The binder covers one flank of a ubiquitin-like domain-containing protein from Erythranthe guttata. This surface consists of an exposed β-strand, a largely nonpolar patch on one side of it and a helix rich in charged residues on the other.

Target sequence: MAAAGAQRVKEEKSEIIILNIQYNETGGQKYSFSTFTDVPLKEIFRKFCNNQDLIYGSIRFMIDGDRIRETQTPRDLKLEDGDLIDAFNDQIGGGCW

Starting binder sequence: SRADLMLKAFKKFISDDEKEVYELAKEVVFAPKDKKKIKEFNALAKAELEGKGINIDFDLTEQGGLIMSVTLDEEIIANN

A model of the two together, with the target as the first chain:
Amino acid sequence: MAAAGAQRVKEEKSEIIILNIQYNETGGQKYSFSTFTDVPLKEIFRKFCNNQDLIYGSIRFMIDGDRIRETQTPRDLKLEDGDLIDAFNDQIGGGCW
Amino acid sequence: SRADLMLKAFKKFISDDEKEVYELAKEVVFAPKDKKKIKEFNALAKAELEGKGINIDFDLTEQGGLIMSVTLDEEIIANN
């Protein structure tokens, strides 16, 4: 009987993690951010865009091929220390077909 | 505490001989609403660490949470 799932304690941590953003337009330079796991990733993405003189709405952020929504937190996505987020120019609107 | 966690994360990026930078970082993380201290830290870190290939700054979110940004120039770091 494999009913052990109830014994997994989801530890709510205000733990800090280091996340890396890789922007293809800069030849793969990695930009590191330290954030708490309960902070919406939008705050990291806005800081990244400001640092790179980019328009926030012009960049798509993805992890493992999945687009990250701005209200998601590292906790929501179960991100680990050192995880990599890919940043791309969001010019897909031109490819409307 | 969150301040202790942020300071621990900060220490991963600097050497033990960067005492002035470390002490100001400590003032920032334990009083994160002090935007003047954040500006002072960011200026000091640029002056002291940029030549070593380390670019660190703090910033506040709209909710007043603290974010630390780090960029490492590995070419410069490897040549130190």

The 80-residue minibinder pairs its second strand with the exposed target strand around S32 and S34. Its first helix lies over target I16, I18 and F36, and its first strand faces E43 and K47 on the target helix. All structures and changes in binding described here are computed, and none is measured. Each round makes one or more swaps in the running best, which is initially the starting design.

## Round 1: L5I + A9G + E62L

In the binder's first helix, L5 rests against target E15 and I16, and A9 grazes I16 and S34. Binder E62, in a loop, brushes target E43 and R46. The variant is predicted to bind worse and is dropped. I5 keeps only target I16, while G9 and L62 make marginal contacts. Isoleucine and glycine both suit helices less well than the residues they replace, which may contribute, but no swap is isolated.

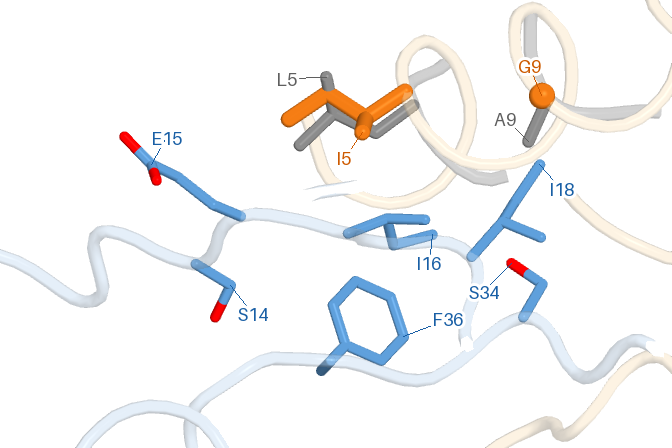
L5I + A9G near target I16, I18 and F36, with old side chains in gray, new ones in orange and target residues in blue. These views use one predicted model apiece and draw its polar contacts as dashes; a bond that most other predictions lack is treated as absent in the text.

## Round 2: M6I

Binder M6 reaches from the first helix to both I16 and F36 of the target. The calculation disfavors isoleucine here. I6 holds I16 but loses F36, and a hydrogen bond gained between binder M68 and target S34 does not make up for it. The long, flexible methionine probably spans a gap that a shorter, branched side chain cannot.

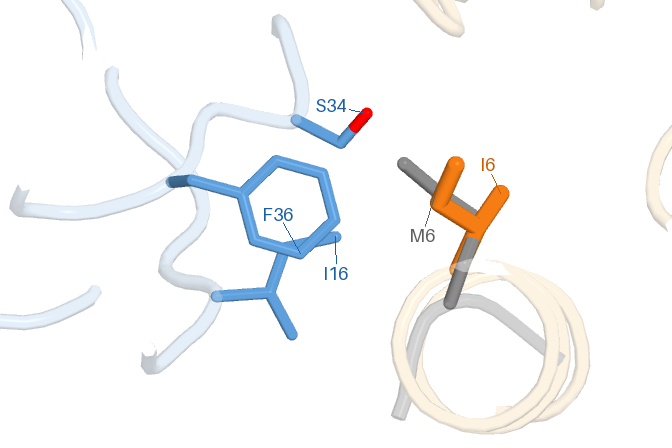
M6I with target I16, S34 and F36.

## Round 3: L5M + A9Y + Q63K

Binder L5 contacts target E15 and I16, A9 lies just within reach of I16 and S34, and loop residue Q63 skims E43. This combination scores far below the running best, and the complex has no reliable modelled arrangement. Tyrosine may be too large for the space under the helix, although the other swaps could also be responsible.

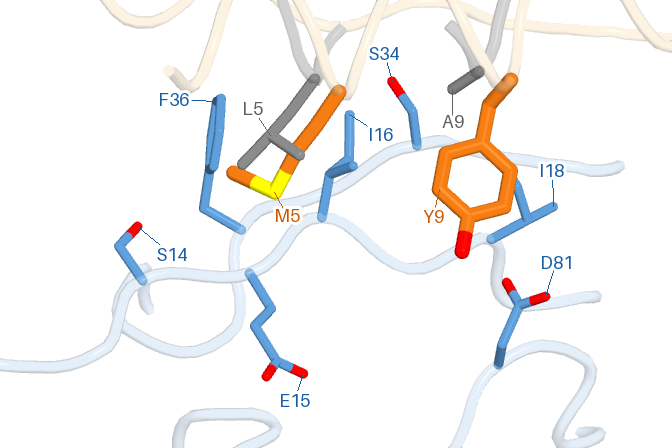
L5M + A9Y with target residues including I16, I18 and S34.

## Round 4: M6Y + E62S + M68Y

Binder M6 covers target I16 and F36, and E62 lightly touches E43 and R46. Binder M68, on the second strand, lies against target S34 and pairs with it through the backbone. The result is a much poorer predicted binder, whose placement on the target is uncertain. Both methionines sit near the same patch, so replacing them with rigid rings could crowd it.

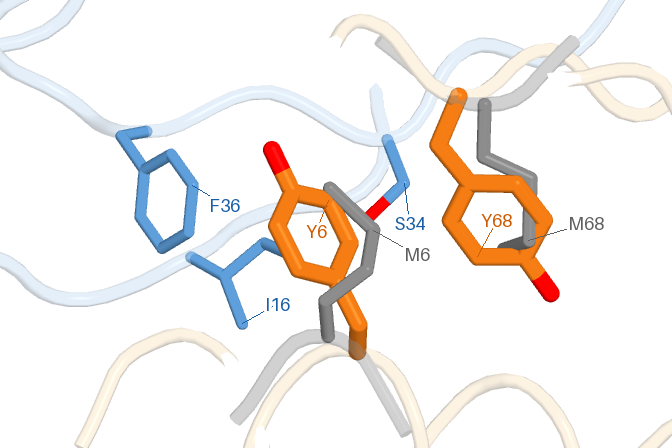
M6Y + M68Y, overlaid on the earlier design's pose, with target I16, S34 and F36.

## Round 5: K12Y + D59E + T61S

Binder K12, in the first helix, grazes target I18 and D81. On the binder's first strand, D59 forms a salt bridge with target K47 and T61 leans on E43. Together the swaps are predicted to destabilize the complex greatly. No dependable pose emerges, so the contacts cannot show whether the new ring or the two conservative changes are at fault.

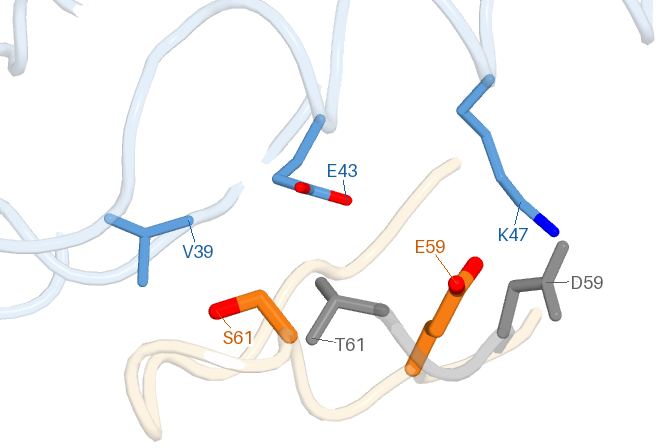
D59E + T61S with target V39, E43 and K47.

## Round 6: D59S

Binder D59 both touches target K47 and pairs with its charge. With serine, predicted binding is essentially unchanged, and the running best keeps aspartate. S59 still touches K47 but cannot form the salt bridge. That ion pair seems to add little, perhaps because water competes for it and binder D57 offers the lysine another acid.

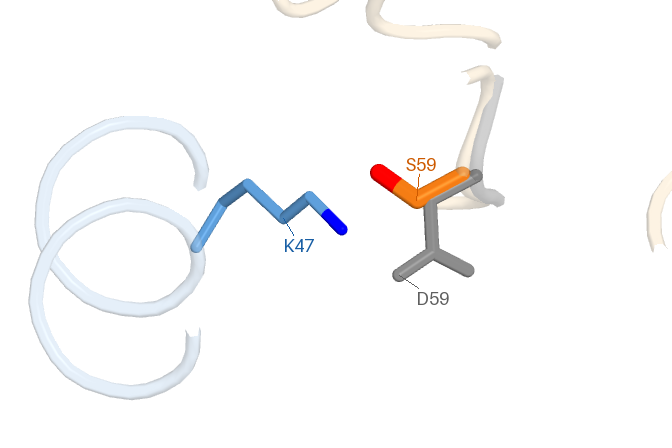
D59S beside target K47.

## Round 7: R2Y

At the start of the first helix, binder R2 lies on target F36 and forms a salt bridge with D38. The tyrosine variant scores below the running best. Y2 retains F36 and gains a hydrogen bond to target S14, but the link to D38 disappears. Arginine probably fits because it offers the ring a long stem and the acid a charged tip, though contacts also shift around target K47.

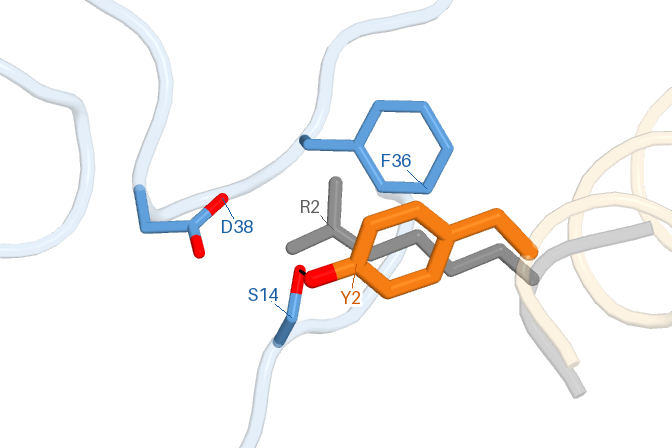
R2Y with target S14, F36 and D38.

## Round 8: L5R + F13M + T71Y

In the binder's first helix, L5 meets target E15 and I16, and F13 meets I18. On its second strand, T71 rests on target Y31. The variant is predicted to bind much worse, and it cannot be placed with confidence. A charge beside target I16 is a plausible cause, but the loss of a ring at binder position 13 or the added bulk at 71 may matter too.

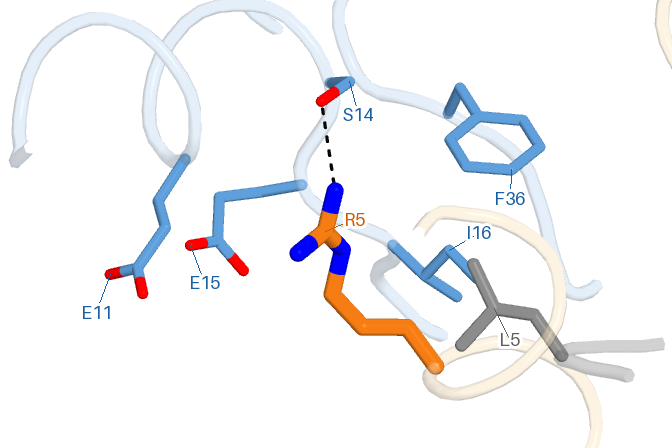
L5R with target residues including E15, I16 and F36.

## Round 9: L5E

Binder L5, which contacts target E15 and I16, now changes alone. Glutamate is strongly disfavored by the calculation. E5 still reaches I16 but no longer touches E15. The likely cost is a carboxylate held against a nonpolar side chain and near another acid, where leucine is buried with no such penalty.

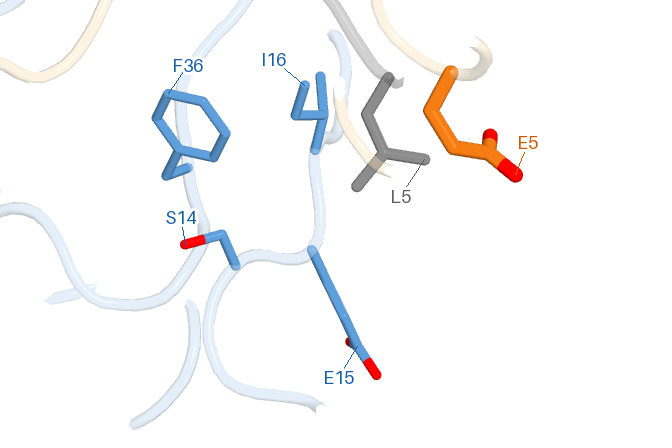
L5E with target S14, E15, I16 and F36.

## Round 10: R2K + E62D + V70I

Binder R2 engages target F36 and D38, E62 brushes E43 and R46, and V70 pairs with the backbone of S32. These conservative swaps give a poorer predicted binder. I70 keeps the pairing and adds packing against target S32 and F33, but K2 loses the salt bridge and D62 has no lasting contact. As in round 7, a lower outcome accompanies the loss of target D38, which suggests that positive charge needs arginine's reach here, without proving it.

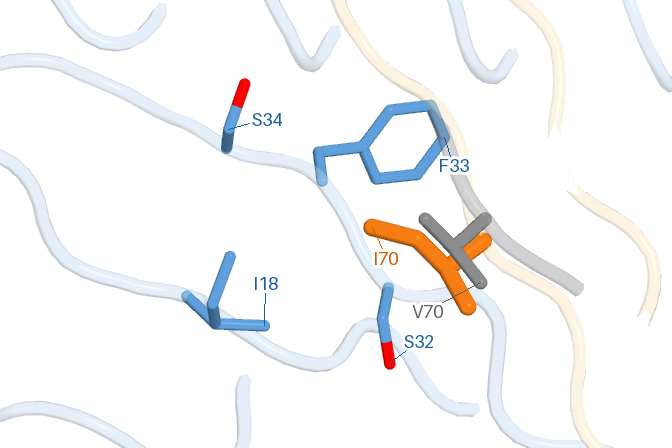
V70I with target I18, S32, F33 and S34.

## Round 11: L72E

Near the end of the second strand, binder L72 makes a backbone hydrogen bond to target Q29. The swap is predicted to stabilize the complex, and this variant becomes the running best. E72 pairs its backbone with that of target K30, and binder E74 does the same with G28, extending the shared sheet. Binder E62 also gains a backbone hydrogen bond to target E43. Glutamate may settle more readily than leucine beside the positive K30, but no salt bridge appears, so the side chain's role is an inference.

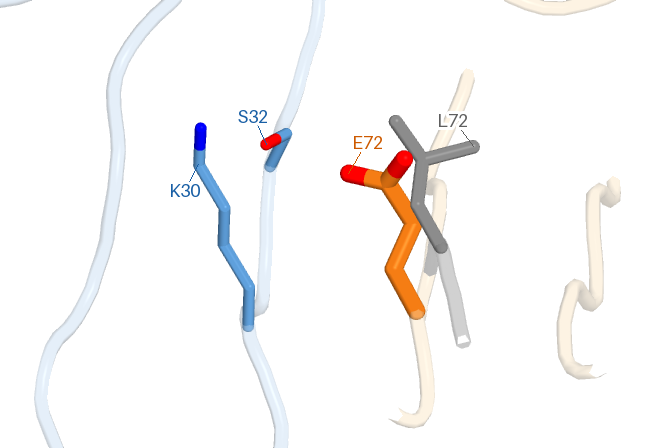
L72E with target K30 and S32.

## Round 12: L66E

Binder L66, at the other end of that strand, makes only glancing contact with target S34 and F36. Here glutamate is predicted to bind far worse, leaving no trustworthy pose. Such faint contacts do not explain so large an effect. Leucine may support the binder's own fold, or the acid may be unwelcome near target E43 and I44.

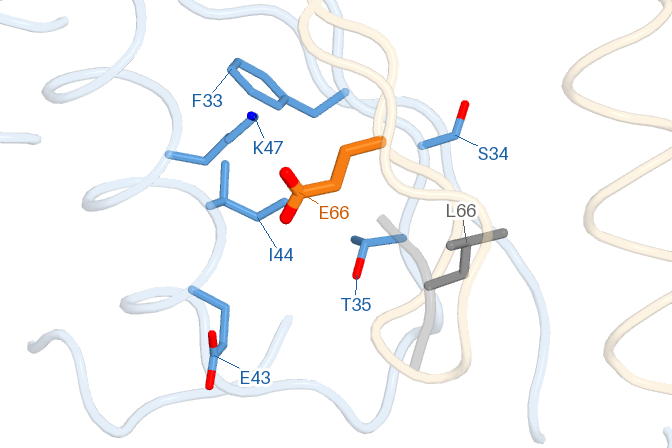
L66E, overlaid on the earlier design's pose, with target residues including S34, E43 and I44.

## Round 13: D4E + D57Q + D73N

Binder D4, in the first helix, has no lasting target contact. Binder D57 forms a salt bridge with target K47, and D73 skims G28 and Q29. The variant scores about level with the running best and is not kept. E4 and N73 behave like their predecessors, while Q57 gives up the salt bridge and just reaches target N51. Together with round 6, this suggests that either acid facing K47 can be spared while the other remains.

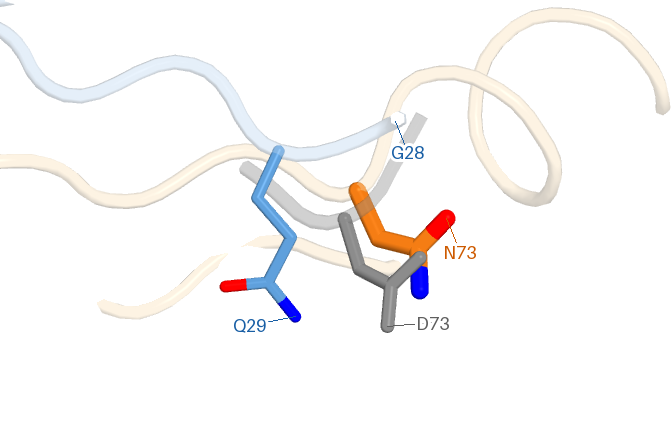
D73N with target G28 and Q29.

## Round 14: S69V

In the middle of the paired strand, binder S69 sits against target F33. Valine makes a far poorer predicted binder. V69 touches both F33 and K47, yet binder I67 loses target E43, T71 loses Q29, and E72 loses its backbone pairing with K30. The branched side chain appears to act as a wedge, gaining a local contact while loosening the strand on both sides.

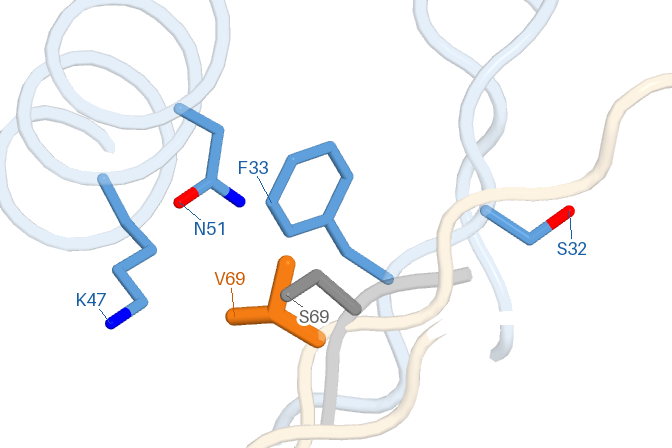
S69V with target S32, F33, K47 and N51.

## Round 15: E74K

Just beyond the second strand, binder E74 pairs with the backbone of target G28. Reversing its charge makes no appreciable difference to predicted binding, so the running best stands. K74 preserves the hydrogen bond and also lies against target K30. Charge probably matters little because the main interaction runs through the backbone.

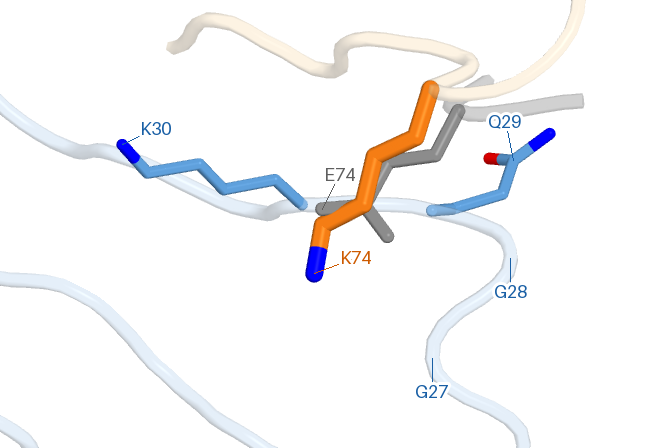
E74K with target G27, G28, Q29 and K30.

## Round 16: L5R + F13D + E62V

In the running best, binder L5 contacts target I16, and F13 contacts I18 and S32. Binder E62 makes a backbone hydrogen bond to target E43, although their like charges lie close together. The calculation strongly disfavors the combination and finds no convincing pose. Two charges placed over the nonpolar patch probably outweigh any relief of repulsion at E43, though the individual effects cannot be separated.

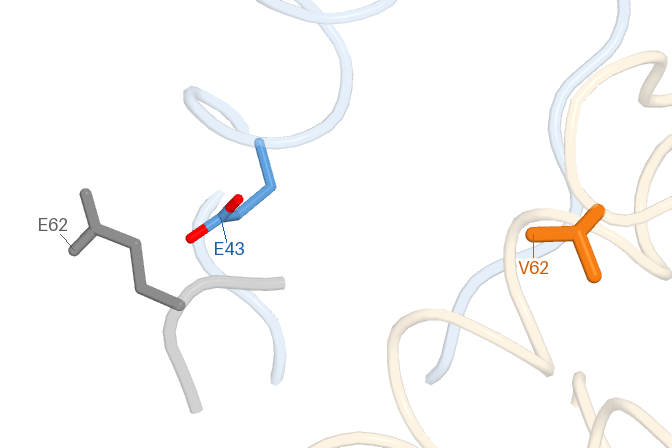
E62V, overlaid on the earlier design's pose, beside target E43.

## Round 17: Q63D + E74L + N80Q

Binder Q63 and the terminal N80 make no persistent contact with the target, while E74 pairs with the backbone of target G28. The variant is predicted to bind better and becomes the running best. L74 keeps that pairing and nestles against target G28 and K30, whereas D63 and Q80 remain without steady contacts. Leucine covering the hydrocarbon stem of K30 is an attractive explanation. However, K74 also reaches K30 without benefit, and the other two swaps may act indirectly.

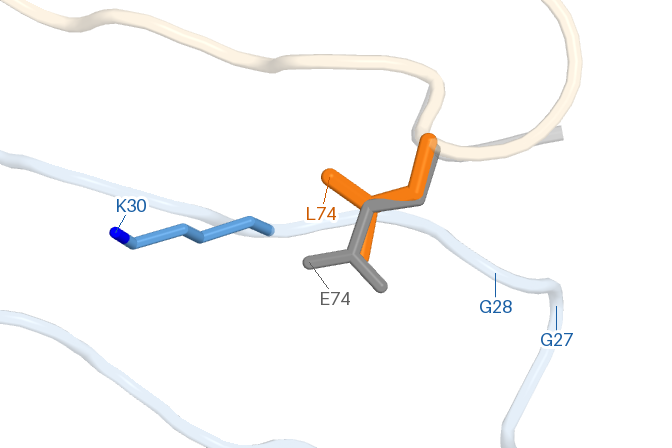
E74L with target G27, G28 and K30.

## What the target asks of a binder

The best design overall carries Q63D + L72E + E74L + N80Q. It is predicted to bind far better than the starting design, and its interface is modelled with confidence.

Final binder sequence: SRADLMLKAFKKFISDDEKEVYELAKEVVFAPKDKKKIKEFNALAKAELEGKGINIDFDLTEDGGLIMSVTEDLEIIANQ

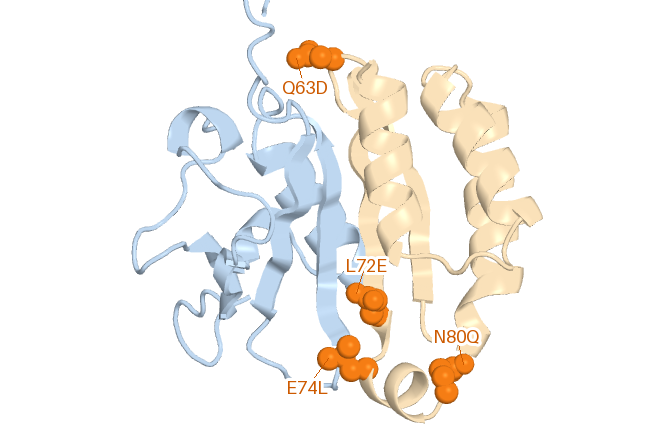
The final complex, with the target in pale blue, the binder in pale orange and side chains that differ from the start as orange spheres.

The predictions favor an extended backbone pairing, with binder positions 68, 70, 72 and 74 meeting target S34, S32, K30 and G28. Along this stretch they prefer a small serine at 69 against target F33, glutamate at 72 and, less certainly, leucine at 74. Leucine is also preferred to glutamate at 66.

Over target I16, I18 and F36, the calculation favors nonpolar side chains of suitable shape: leucine at binder position 5, methionine at 6 and probably phenylalanine at 13. Arginine at 2 suits the edge of this patch, where it reaches both F36 and D38. The acids at binder positions 57 and 59, facing target K47, appear individually dispensable.

The predictions argue against an acid at binder position 5 or 66 and against branched replacements at 6 or 69. Other charges or added bulky rings over the nonpolar patch also look risky, although that evidence comes only from combined swaps.